# Side-chain swaps in an antibody Fv against a GRAM domain-containing protein

The target is a GRAM domain-containing protein from Paenibacillaceae: MELSPSEYVVKERIPANLFRSVEAVGGRLTITNERLLFTPHMINIQTESVEINMADIVGVEKRNTMGLVPNGIKITNRYGSEFKFVVYKRAQLIELINQYRVYGMSPDSNRIY

The starting Fv, with each chain numbered sequentially: VH: QVQLVQSGAEVKKPGASVKVSCKAFGYTFTDNVIHWVRQAPGQGLEWVGWINGNKGNTRYAQKFQGRVTMTRDTSISTAYMELSRLRSDDTAVYYCARDTGIYPYRFDSWGQGTMVTVSS VL: DIQMTQSPSSVSASVGDRVTIACQASQYISKRLNWYQQRPGKAPQLLIYAASKLHSGVPSRFSGSGSGTDFTLTINSLQPEDFATYYCQQDKGEDATFGGGTKLEIK

Modelled complex:
């Protein structure tokens, strides 16, 4: 993973399953101050890495698997595209994602502390 | 291998409509966004809008609002752009381009282009 | 809308030369700037994203720099296949906008 000069890792090697379409893909999720990176365990045409820029996230919410199992989050980008992750300790992850996506939503697109 | 194949060239009279198709291969169509970008002869690139392959929602550049309609058919992995009330300055090559939906507006694959000529 | 201004509109250069193309945004866009190459008769191809990151398969003689409003594309050791038009494009706004293009002619 190549980091930009202003980019740093916040949390890495988070076990996750990504449900994007009809397939579930197992892998690892990394959170930086600038993006989410999902790296599948096996990369091919149908299981490419997924990068989600913090500035493009418009919503992060809890999503229960089959309405019952409290292990999922749903990330919505500015296209309305939905990225559904099954993760451990999802409330903590939601808090981190919300923290860093707010920094990217500045009208100047600068990070403001 | 990602590939976008567009419909053939069109010749239209002013006031008519044109509908261009863009068939996607080599990726899950519903995971991605299709953009439309046009280029008038000898001119630069002009963004027209996008359609989300999954949800079918759209956004159009202000210049085209009210004249363009973008649709898709997920069963055949195809996006469409229809431009109405054509005028001579709509003469251009119309490209479709893929956006993975992850980095919005990064166009990593392009169709071959469809020439639309509007002449009386 | 965020307007993108490219300069020069055209440049003539020889094989082996170093060429620099400028792109200026009408407002602050951080590093949200992409570069495309369009060869005659062909569709555009992504060269650089996030101002400075090379797209997969792009030769290392291409480089991008800049942040904020001022950006450059540099081609070191120009090759015959680099004869093309180059476009910058911002991706910060709700609408994408392109620069007017820079036509690179090989002497």
């Amino acid at each position: 993973m190549e980091l930009s000069p202003s980019e740093y890792v916040v949390k890495e090697r988070i076990p996750a399953n990504l449900f994007r379409s009809v397939e579930a893909v197992g892998g690892r999720l990394t959170i930086t101050n600038e993006r989410l990176l999902f790296t599948p365990h096996m990369i091919n045409i149908q299981t490419e890495s997924v990068e989600i820029n913090m500035a493009d996230i418009v919503g992060v919410e809890k999503r229960n698997t089959m309405g019952l199992v409290p292990n999922g989050i749903k990330i919505t980008n500015r296209y309305g595209s939905e990225f559904k992750f099954v993760v451990y300790k999802r409330a903590q992850l939601i808090e981190l994602i919300n923290q860093y996506r707010v920094y990217g939503m500045s009208p100047d697109s600068n990070r403001i502390y | 291998q990602v590939q976008l194949v567009q419909s053939g060239a069109e010749v239209k009279k002013p006031g008519a409509s044109v509908k261009v198709s863009c068939k996607a291969f080599g990726y899950t169509f519903t995971d991605n966004v299709i953009h439309w970008v046009r280029q008038a002869p000898g001119q630069g690139l002009e963004w027209v809008g996008w359609i989300n392959g999954n949800k079918g929602n759209t956004r159009y550049a202000q210049k085209f609002q009210g004249r363009v309609t973008m649709t898709r058919d997920t069963s055949i992995s195809t996006a469409y752009m229809e431009l109405s009330r054509l005028r001579s300055d709509d003469t251009a090559v119309y490209y479709c381009a893929r956006d993975t939906g992850i980095y919005p507006y990064r166009f990593d694959s392009w169709g071959q282009g469809t020439m639309v000529t509007v002449s009386s | 809308d965020i307007q993108m201004t490219q300069s020069p509109s055209s440049v003539s250069a020889s094989v082996g030369d170093r060429v620099t193309i400028a792109c200026q945004a009408s407002q602050y866009i951080s590093k949200r700037l992409n570069w495309y190459q369009q060869r005659p008769g062909k569709a555009p191809q992504l060269l650089i994203y996030a101002a400075s990151k090379l797209h997969s398969g792009v030769p290392s003689r291409f480089s991008g720099s800049g942040s904020g409003t001022d950006f450059t594309l540099t081609i070191n050791s120009l090759q015959p296949e680099d004869f093309a038009t180059y476009y910058c494009q911002q991706d910060k706004g709700e609408d994408a906008t392109f620069g007017g293009g820079t036509k690179l002619e090989i002497k």

Every structure and binding outcome described here comes from computation, and none from measurement.

## VH P104→H and VL K53→Q

VH P104, in CDR-H3, rests against target D56, R78 and Y79, while VL K53, in CDR-L2, lies near the like-charged target R35. If these swaps are made, binding to the target is likely to be poorer.

The mutant has no reliable pose, so its contacts cannot explain the loss, and either swap could be responsible. The starting Fv remains the current lead.

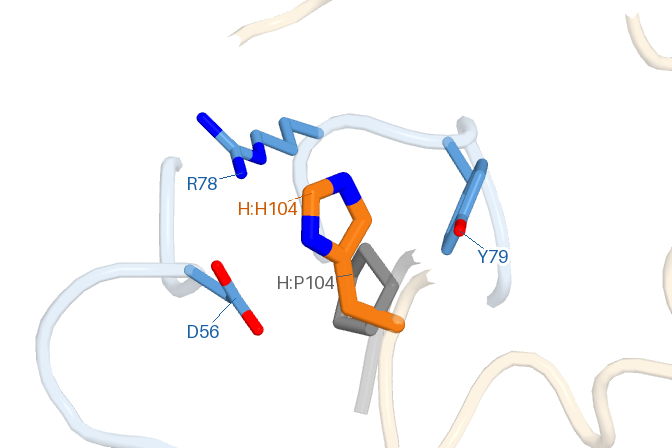
VH P104→H beside target D56, R78 and Y79, with the old side chain gray, the new one orange and target residues blue. Here and below, any dashes link polar atoms that lie close in one sampled model; the text goes by what most predictions agree on, which may be fewer bonds.

## VL D91→T and VL K92→S

Both CDR-L3 residues hydrogen-bond to target R78 through their backbones. Due to these swaps, the predicted interaction is reinforced, and the mutant becomes the current lead.

The new residues keep those backbone bonds. Elsewhere, VL K53 gains a salt bridge to target E51, and VL R32 leaves the like-charged target R78, although the bridges from VH D31 to target R20 and from VL R32 to target D56 disappear. Small neutral side chains may let the loop settle more comfortably, but this mutant does not separate their contributions.

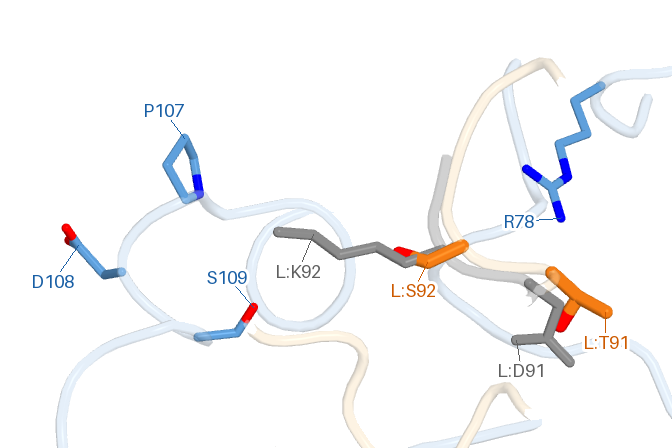
VL D91→T and K92→S beside target R78, P107, D108 and S109.

## VH Y103→K

VH Y103, in CDR-H3, grazes target E51 and N53. If lysine is put in its place, binding is expected to go down.

No dependable pose emerges. A positive charge might seem to suit target E51, but the site may prefer a neutral side chain that can lie against both target residues. The tyrosine stays.

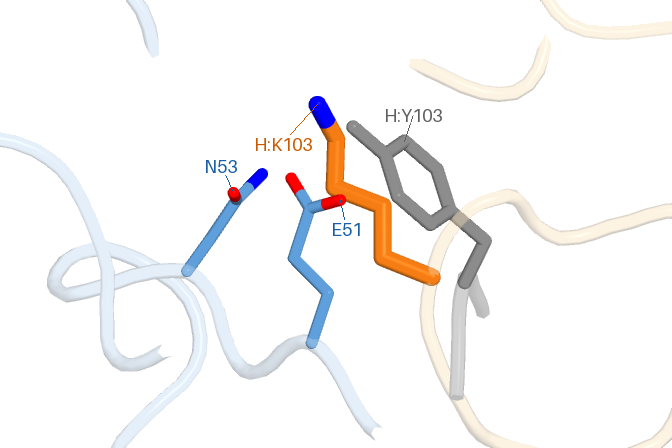
VH Y103→K beside target E51 and N53.

## VH D31→P

The backbone of VH D31, in CDR-H1, hydrogen-bonds to target R20. Under the swap to proline, predicted affinity goes down.

The backbone bond survives, so the contacts do not account for the decline. Proline may constrain the loop, or the acid may have been useful near the target arginine even without a salt bridge. The swap is dropped.

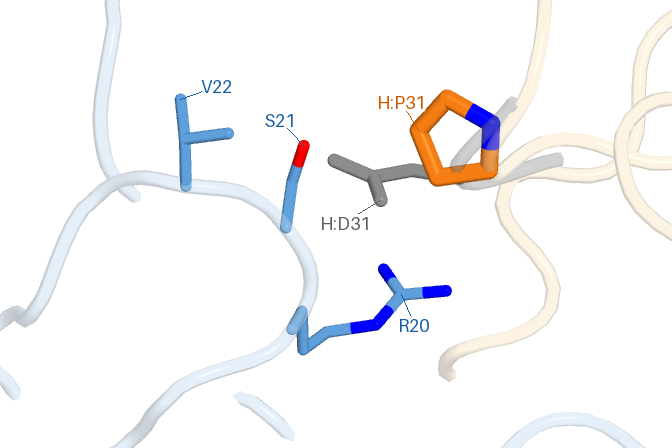
VH D31→P beside target R20, S21 and V22.

## VH W50→P

VH W50, in CDR-H2, lies against target Y79. The predicted consequence of proline here is greatly weakened binding.

The mutant cannot be placed on the target with confidence. Proline removes a broad aromatic surface and fits poorly in a β-strand, so both lost packing and a disturbed fold are plausible causes. The current lead keeps its tryptophan.

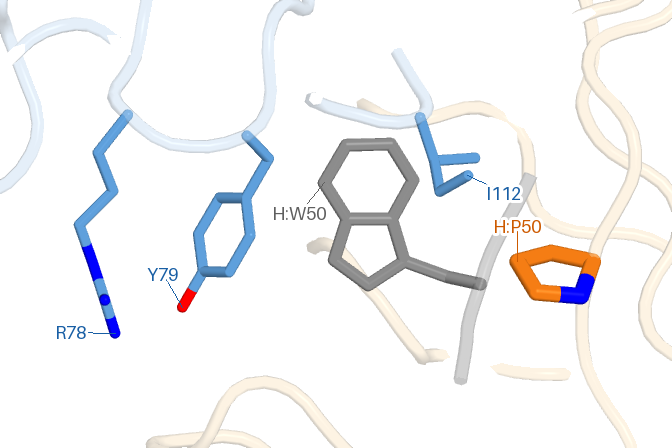
VH W50→P beside target R78, Y79 and I112.

## VL Y28→N

VL Y28, in CDR-L1, has no lasting contact with the target. If it is swapped for asparagine, binding is likely to be poorer.

Asparagine makes no lasting contact either, which leaves the result unexplained. The ring may support the loop or offer fleeting contact beyond the reach of a shorter residue. The tyrosine is retained.

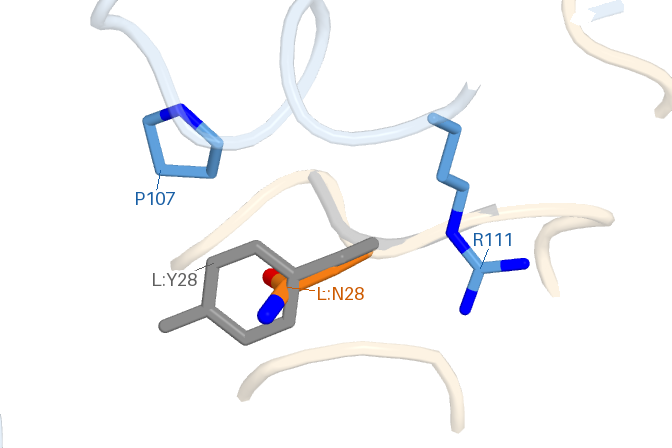
VL Y28→N near target P107 and R111, with the old binder overlaid on the new pose.

## VH V33→L

VH V33, in CDR-H1, sits against target Y79. With leucine in its place, the predicted strength of the interaction is essentially undisturbed.

The pose shifts, and leucine only brushes target Y79 and S81. VH H35 loses its hold on target Y79, VH N52 trades its hydrogen bond to target S81 for one to the backbone of target G80, and VH R106 gains a salt bridge to target E48. Gains and losses appear to cancel, and the current lead is unchanged.

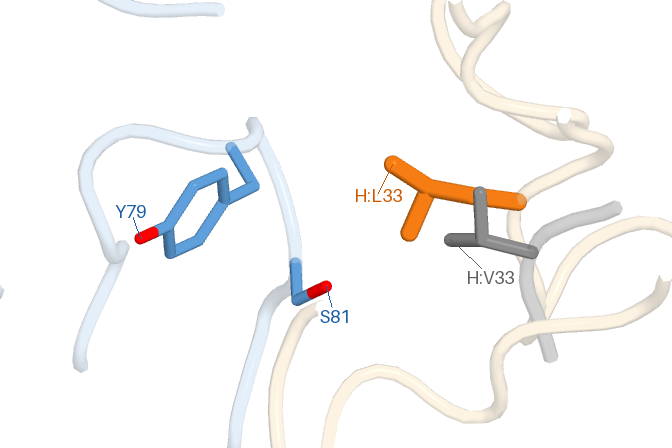
VH V33→L beside target Y79 and S81.

## VH P104→S

In the current lead, VH P104 rests on target D56 and Y79. If serine is introduced here, binding is expected to stay flat.

In a shifted pose, serine hydrogen-bonds to target D56 through both backbone and side chain, and lies against target R78 and Y79. Salt bridges rearrange, while VH G101 loses its bond to target N77 and VH I102 leaves target V50. The new polar contacts may only repay these losses. Proline is evidently replaceable, but it stays.

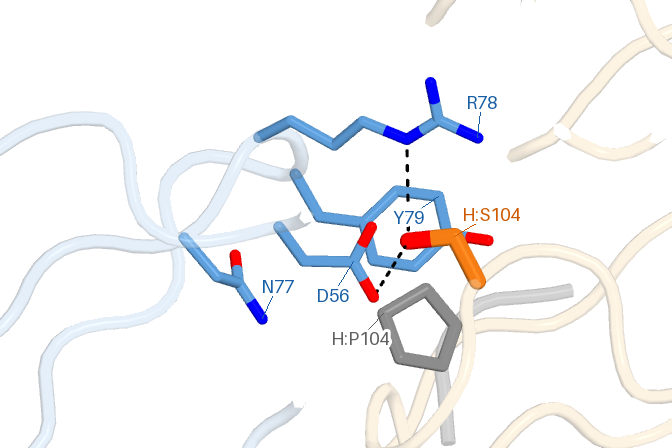
VH P104→S beside target D56, N77, R78 and Y79.

## VL R32→S

VL R32, in CDR-L1, makes only glancing contact with target A55 and G104. Under the swap to serine, modelled affinity goes down.

Serine has no persistent partner on the target. Arginine's length and charge may matter more than its light contacts suggest, since it reaches target D56 in the starting complex. The swap is not kept.

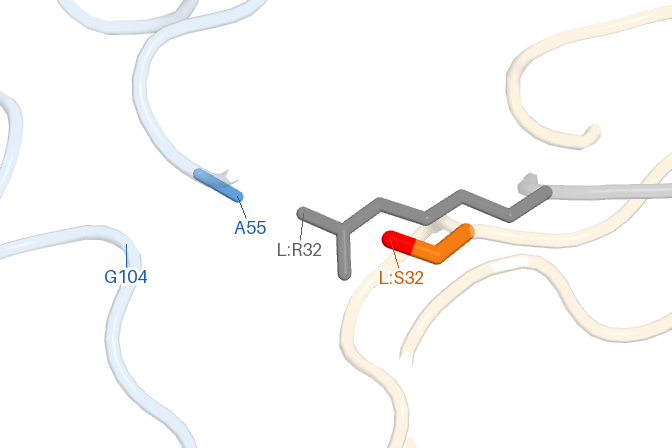
VL R32→S beside target A55 and G104.

## VH Y103→Q and VL K53→R

VH Y103 skims target E51 and N53, and VL K53 forms a salt bridge with target E51 while lying near target R35. The predicted consequence of swapping both is preserved binding.

Glutamine hydrogen-bonds to target E51 and packs against it and N53. Arginine keeps the salt bridge and adds one to target E7, but remains near the like-charged R35. VH I102 also gains contact with target I52. The cost of stripping water from polar groups may offset these additions, or one swap may mask the other. Neither is carried forward.

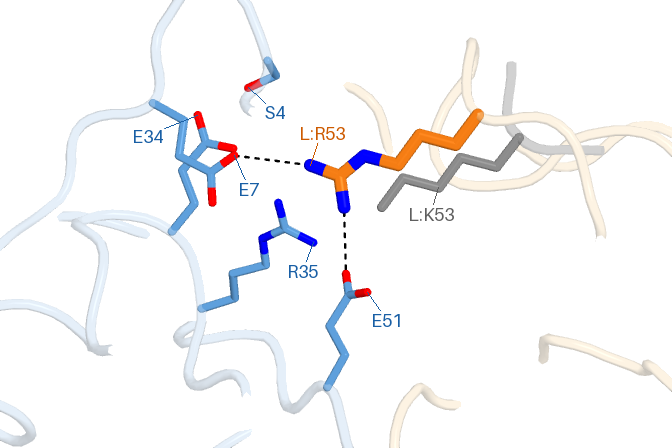
VL K53→R beside target S4, E7, E34, R35 and E51.

## VL E94→D

VL E94, in CDR-L3, has no consistent contact with the target. If it is shortened to aspartate, binding is likely to be better.

Aspartate lightly touches target R78. The shorter side chain may hold its negative charge more steadily near that arginine, though so faint a contact is an incomplete explanation. This mutant becomes the current lead.

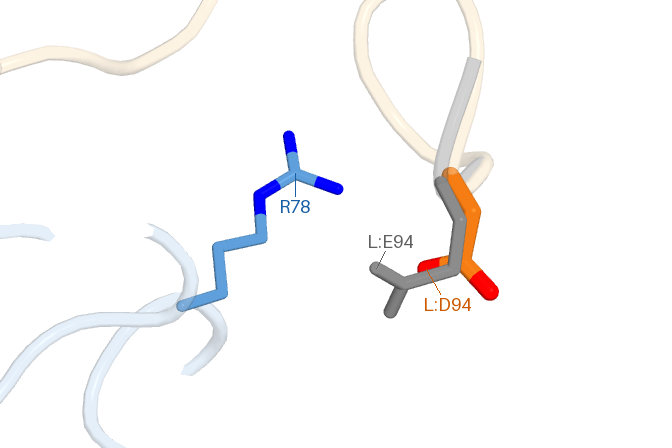
VL E94→D beside target R78.

## VH T100→R

VH T100, in CDR-H3, just reaches target R20. Due to the swap to arginine, the predicted interaction is undermined.

Arginine lies against target E48 and forms a salt bridge with it. However, VH D31 loses a hydrogen bond to target S21, and VH K55 loses one to the backbone of target G80. In this setting, accommodating the long side chain seems to cost more than the bridge returns, and the current lead keeps threonine.

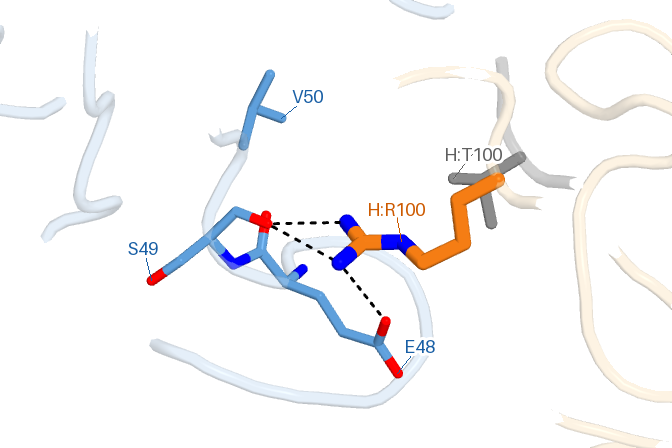
VH T100→R beside target E48, S49 and V50.

## VH H35→L

VH H35, in CDR-H1, both hydrogen-bonds to target Y79 and presses against it. If leucine is placed here, binding is predicted to go up.

Leucine itself makes no stable target contact, but the pose shifts. VH Y105 now packs against target D56 and hydrogen-bonds to it, and VL R32 bonds to target N53. Hydrogen bonds from VH D31, N52 and K55 to target R20, S81 and G80, respectively, are lost. The benefit is probably indirect, with the Fv settling into a better overall fit. The swap joins the current lead.

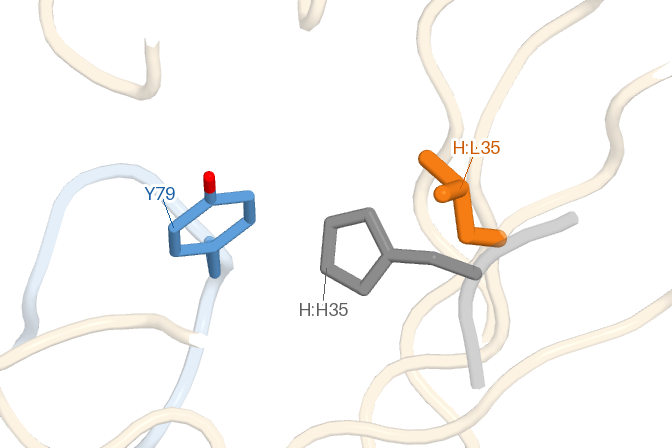
VH H35→L beside target Y79.

## VH T100→R and VL A96→S

VH T100 now grazes target R20 and S81, while VL A96, in CDR-L3, has no regular target partner. Under the paired swaps, predicted affinity goes up, and both enter the current lead.

Arginine again forms a salt bridge with target E48, this time without losses elsewhere, and serine stays out of regular contact. The same arginine was unfavorable earlier, so its value appears to depend on its surroundings. The pose adopted after VH H35→L may suit it, or VL S96 may help indirectly, and the two possibilities cannot be separated.

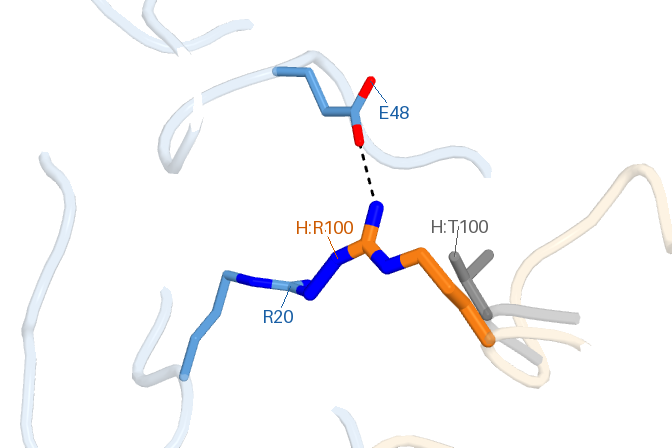
VH T100→R beside target R20 and E48.

## VH V33→F

VH V33 still sits against target Y79. The predicted consequence of phenylalanine here is sharply weakened binding.

Phenylalanine also packs against target Y79, so the contact alone does not explain the drop. Given that leucine was tolerated in an earlier lead, a rigid aromatic ring may exceed the space available. Valine stays.

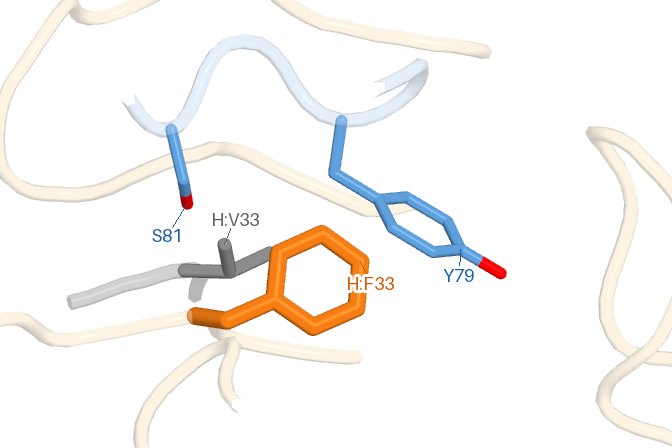
VH V33→F beside target Y79 and S81.

## VH D31→S

VH D31 now makes only light contact with target R20 and S21. If it is swapped for serine, binding is likely to be poorer.

Serine holds no lasting contact, although VL R32 gains packing against target N53. Both serine and proline remove the negative charge here, which suggests that attraction to target R20 is useful even at a distance. The aspartate is retained.

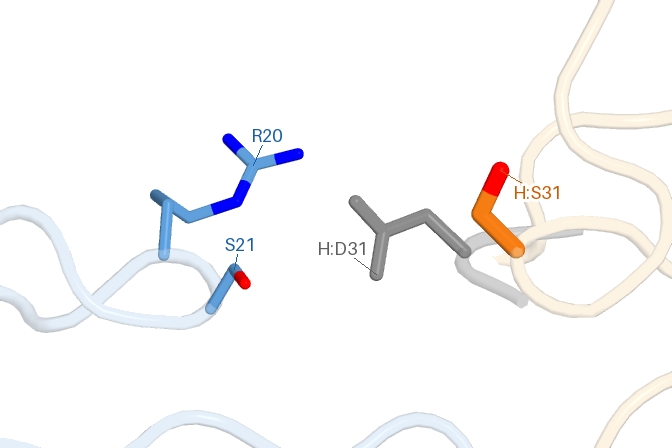
VH D31→S beside target R20 and S21.

## VL S92→K

VL S92 hydrogen-bonds to target R78 through its backbone, and this swap restores the starting lysine. With that reversal, the predicted interaction is essentially undisturbed.

Lysine only brushes target R78, without the backbone bond. This tolerance hints that VL D91→T supplied the earlier joint gain, though the Fv has changed since then. The current lead keeps serine.

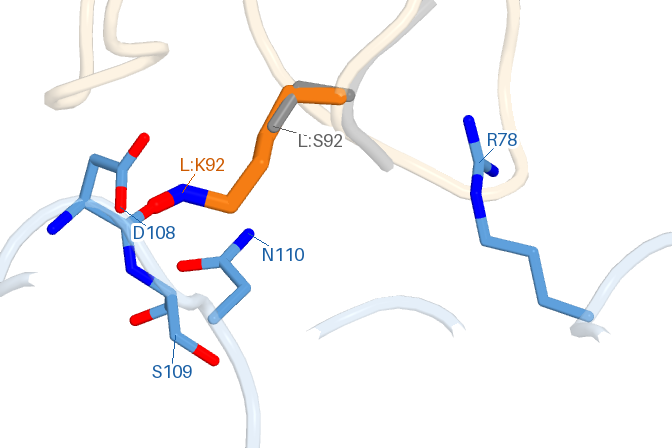
VL S92→K beside target R78, D108, S109 and N110.

## The Fv with VH H35→L and T100→R, and VL D91→T, K92→S, E94→D and A96→S

The best design overall carries these six swaps. It is predicted to bind far better than the starting Fv, and its interface is modelled with confidence.

Its sequence is: VH: QVQLVQSGAEVKKPGASVKVSCKAFGYTFTDNVILWVRQAPGQGLEWVGWINGNKGNTRYAQKFQGRVTMTRDTSISTAYMELSRLRSDDTAVYYCARDRGIYPYRFDSWGQGTMVTVSS VL: DIQMTQSPSSVSASVGDRVTIACQASQYISKRLNWYQQRPGKAPQLLIYAASKLHSGVPSRFSGSGSGTDFTLTINSLQPEDFATYYCQQTSGDDSTFGGGTKLEIK

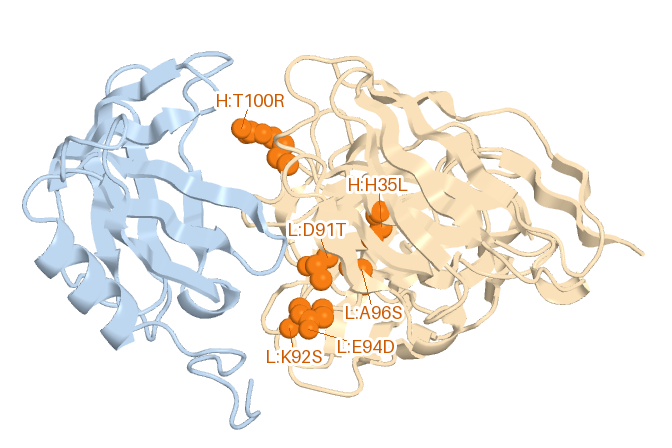
The whole final complex, with the target pale blue, the Fv pale orange and side chains that differ from the start as orange spheres.

## What the target asks of a binder

The predictions favor a binder built around target Y79. VH V33, W50 and Y105 pack against it, while VH N52 and N57 hydrogen-bond to its backbone. A modest aliphatic side chain suits VH 33, and tryptophan suits VH 50. At VH 35, leucine is preferred even though histidine bonds directly to that tyrosine.

Around this center, the models pair basic side chains with the target's acids: VH K55 with E82, VL R32 with D56 and VH R100 with E48, the last favored only alongside VH L35 and VL S96. VH I102 supplies nonpolar packing against target R20, V50 and F83, and a neutral residue at VH 103 lies along target E51 and N53. Near target R78, the predictions favor threonine at VL 91, tested together with serine at the more tolerant VL 92, and aspartate at VL 94. They also favor keeping the acid at VH 31 and the tyrosine at VL 28, which meets target D108 in the final complex.

The predictions disfavor proline at VH 31 or 50, phenylalanine at VH 33, lysine at VH 103, and trimming VH D31, VL Y28 or VL R32 to small neutral residues, however faint their contacts appear.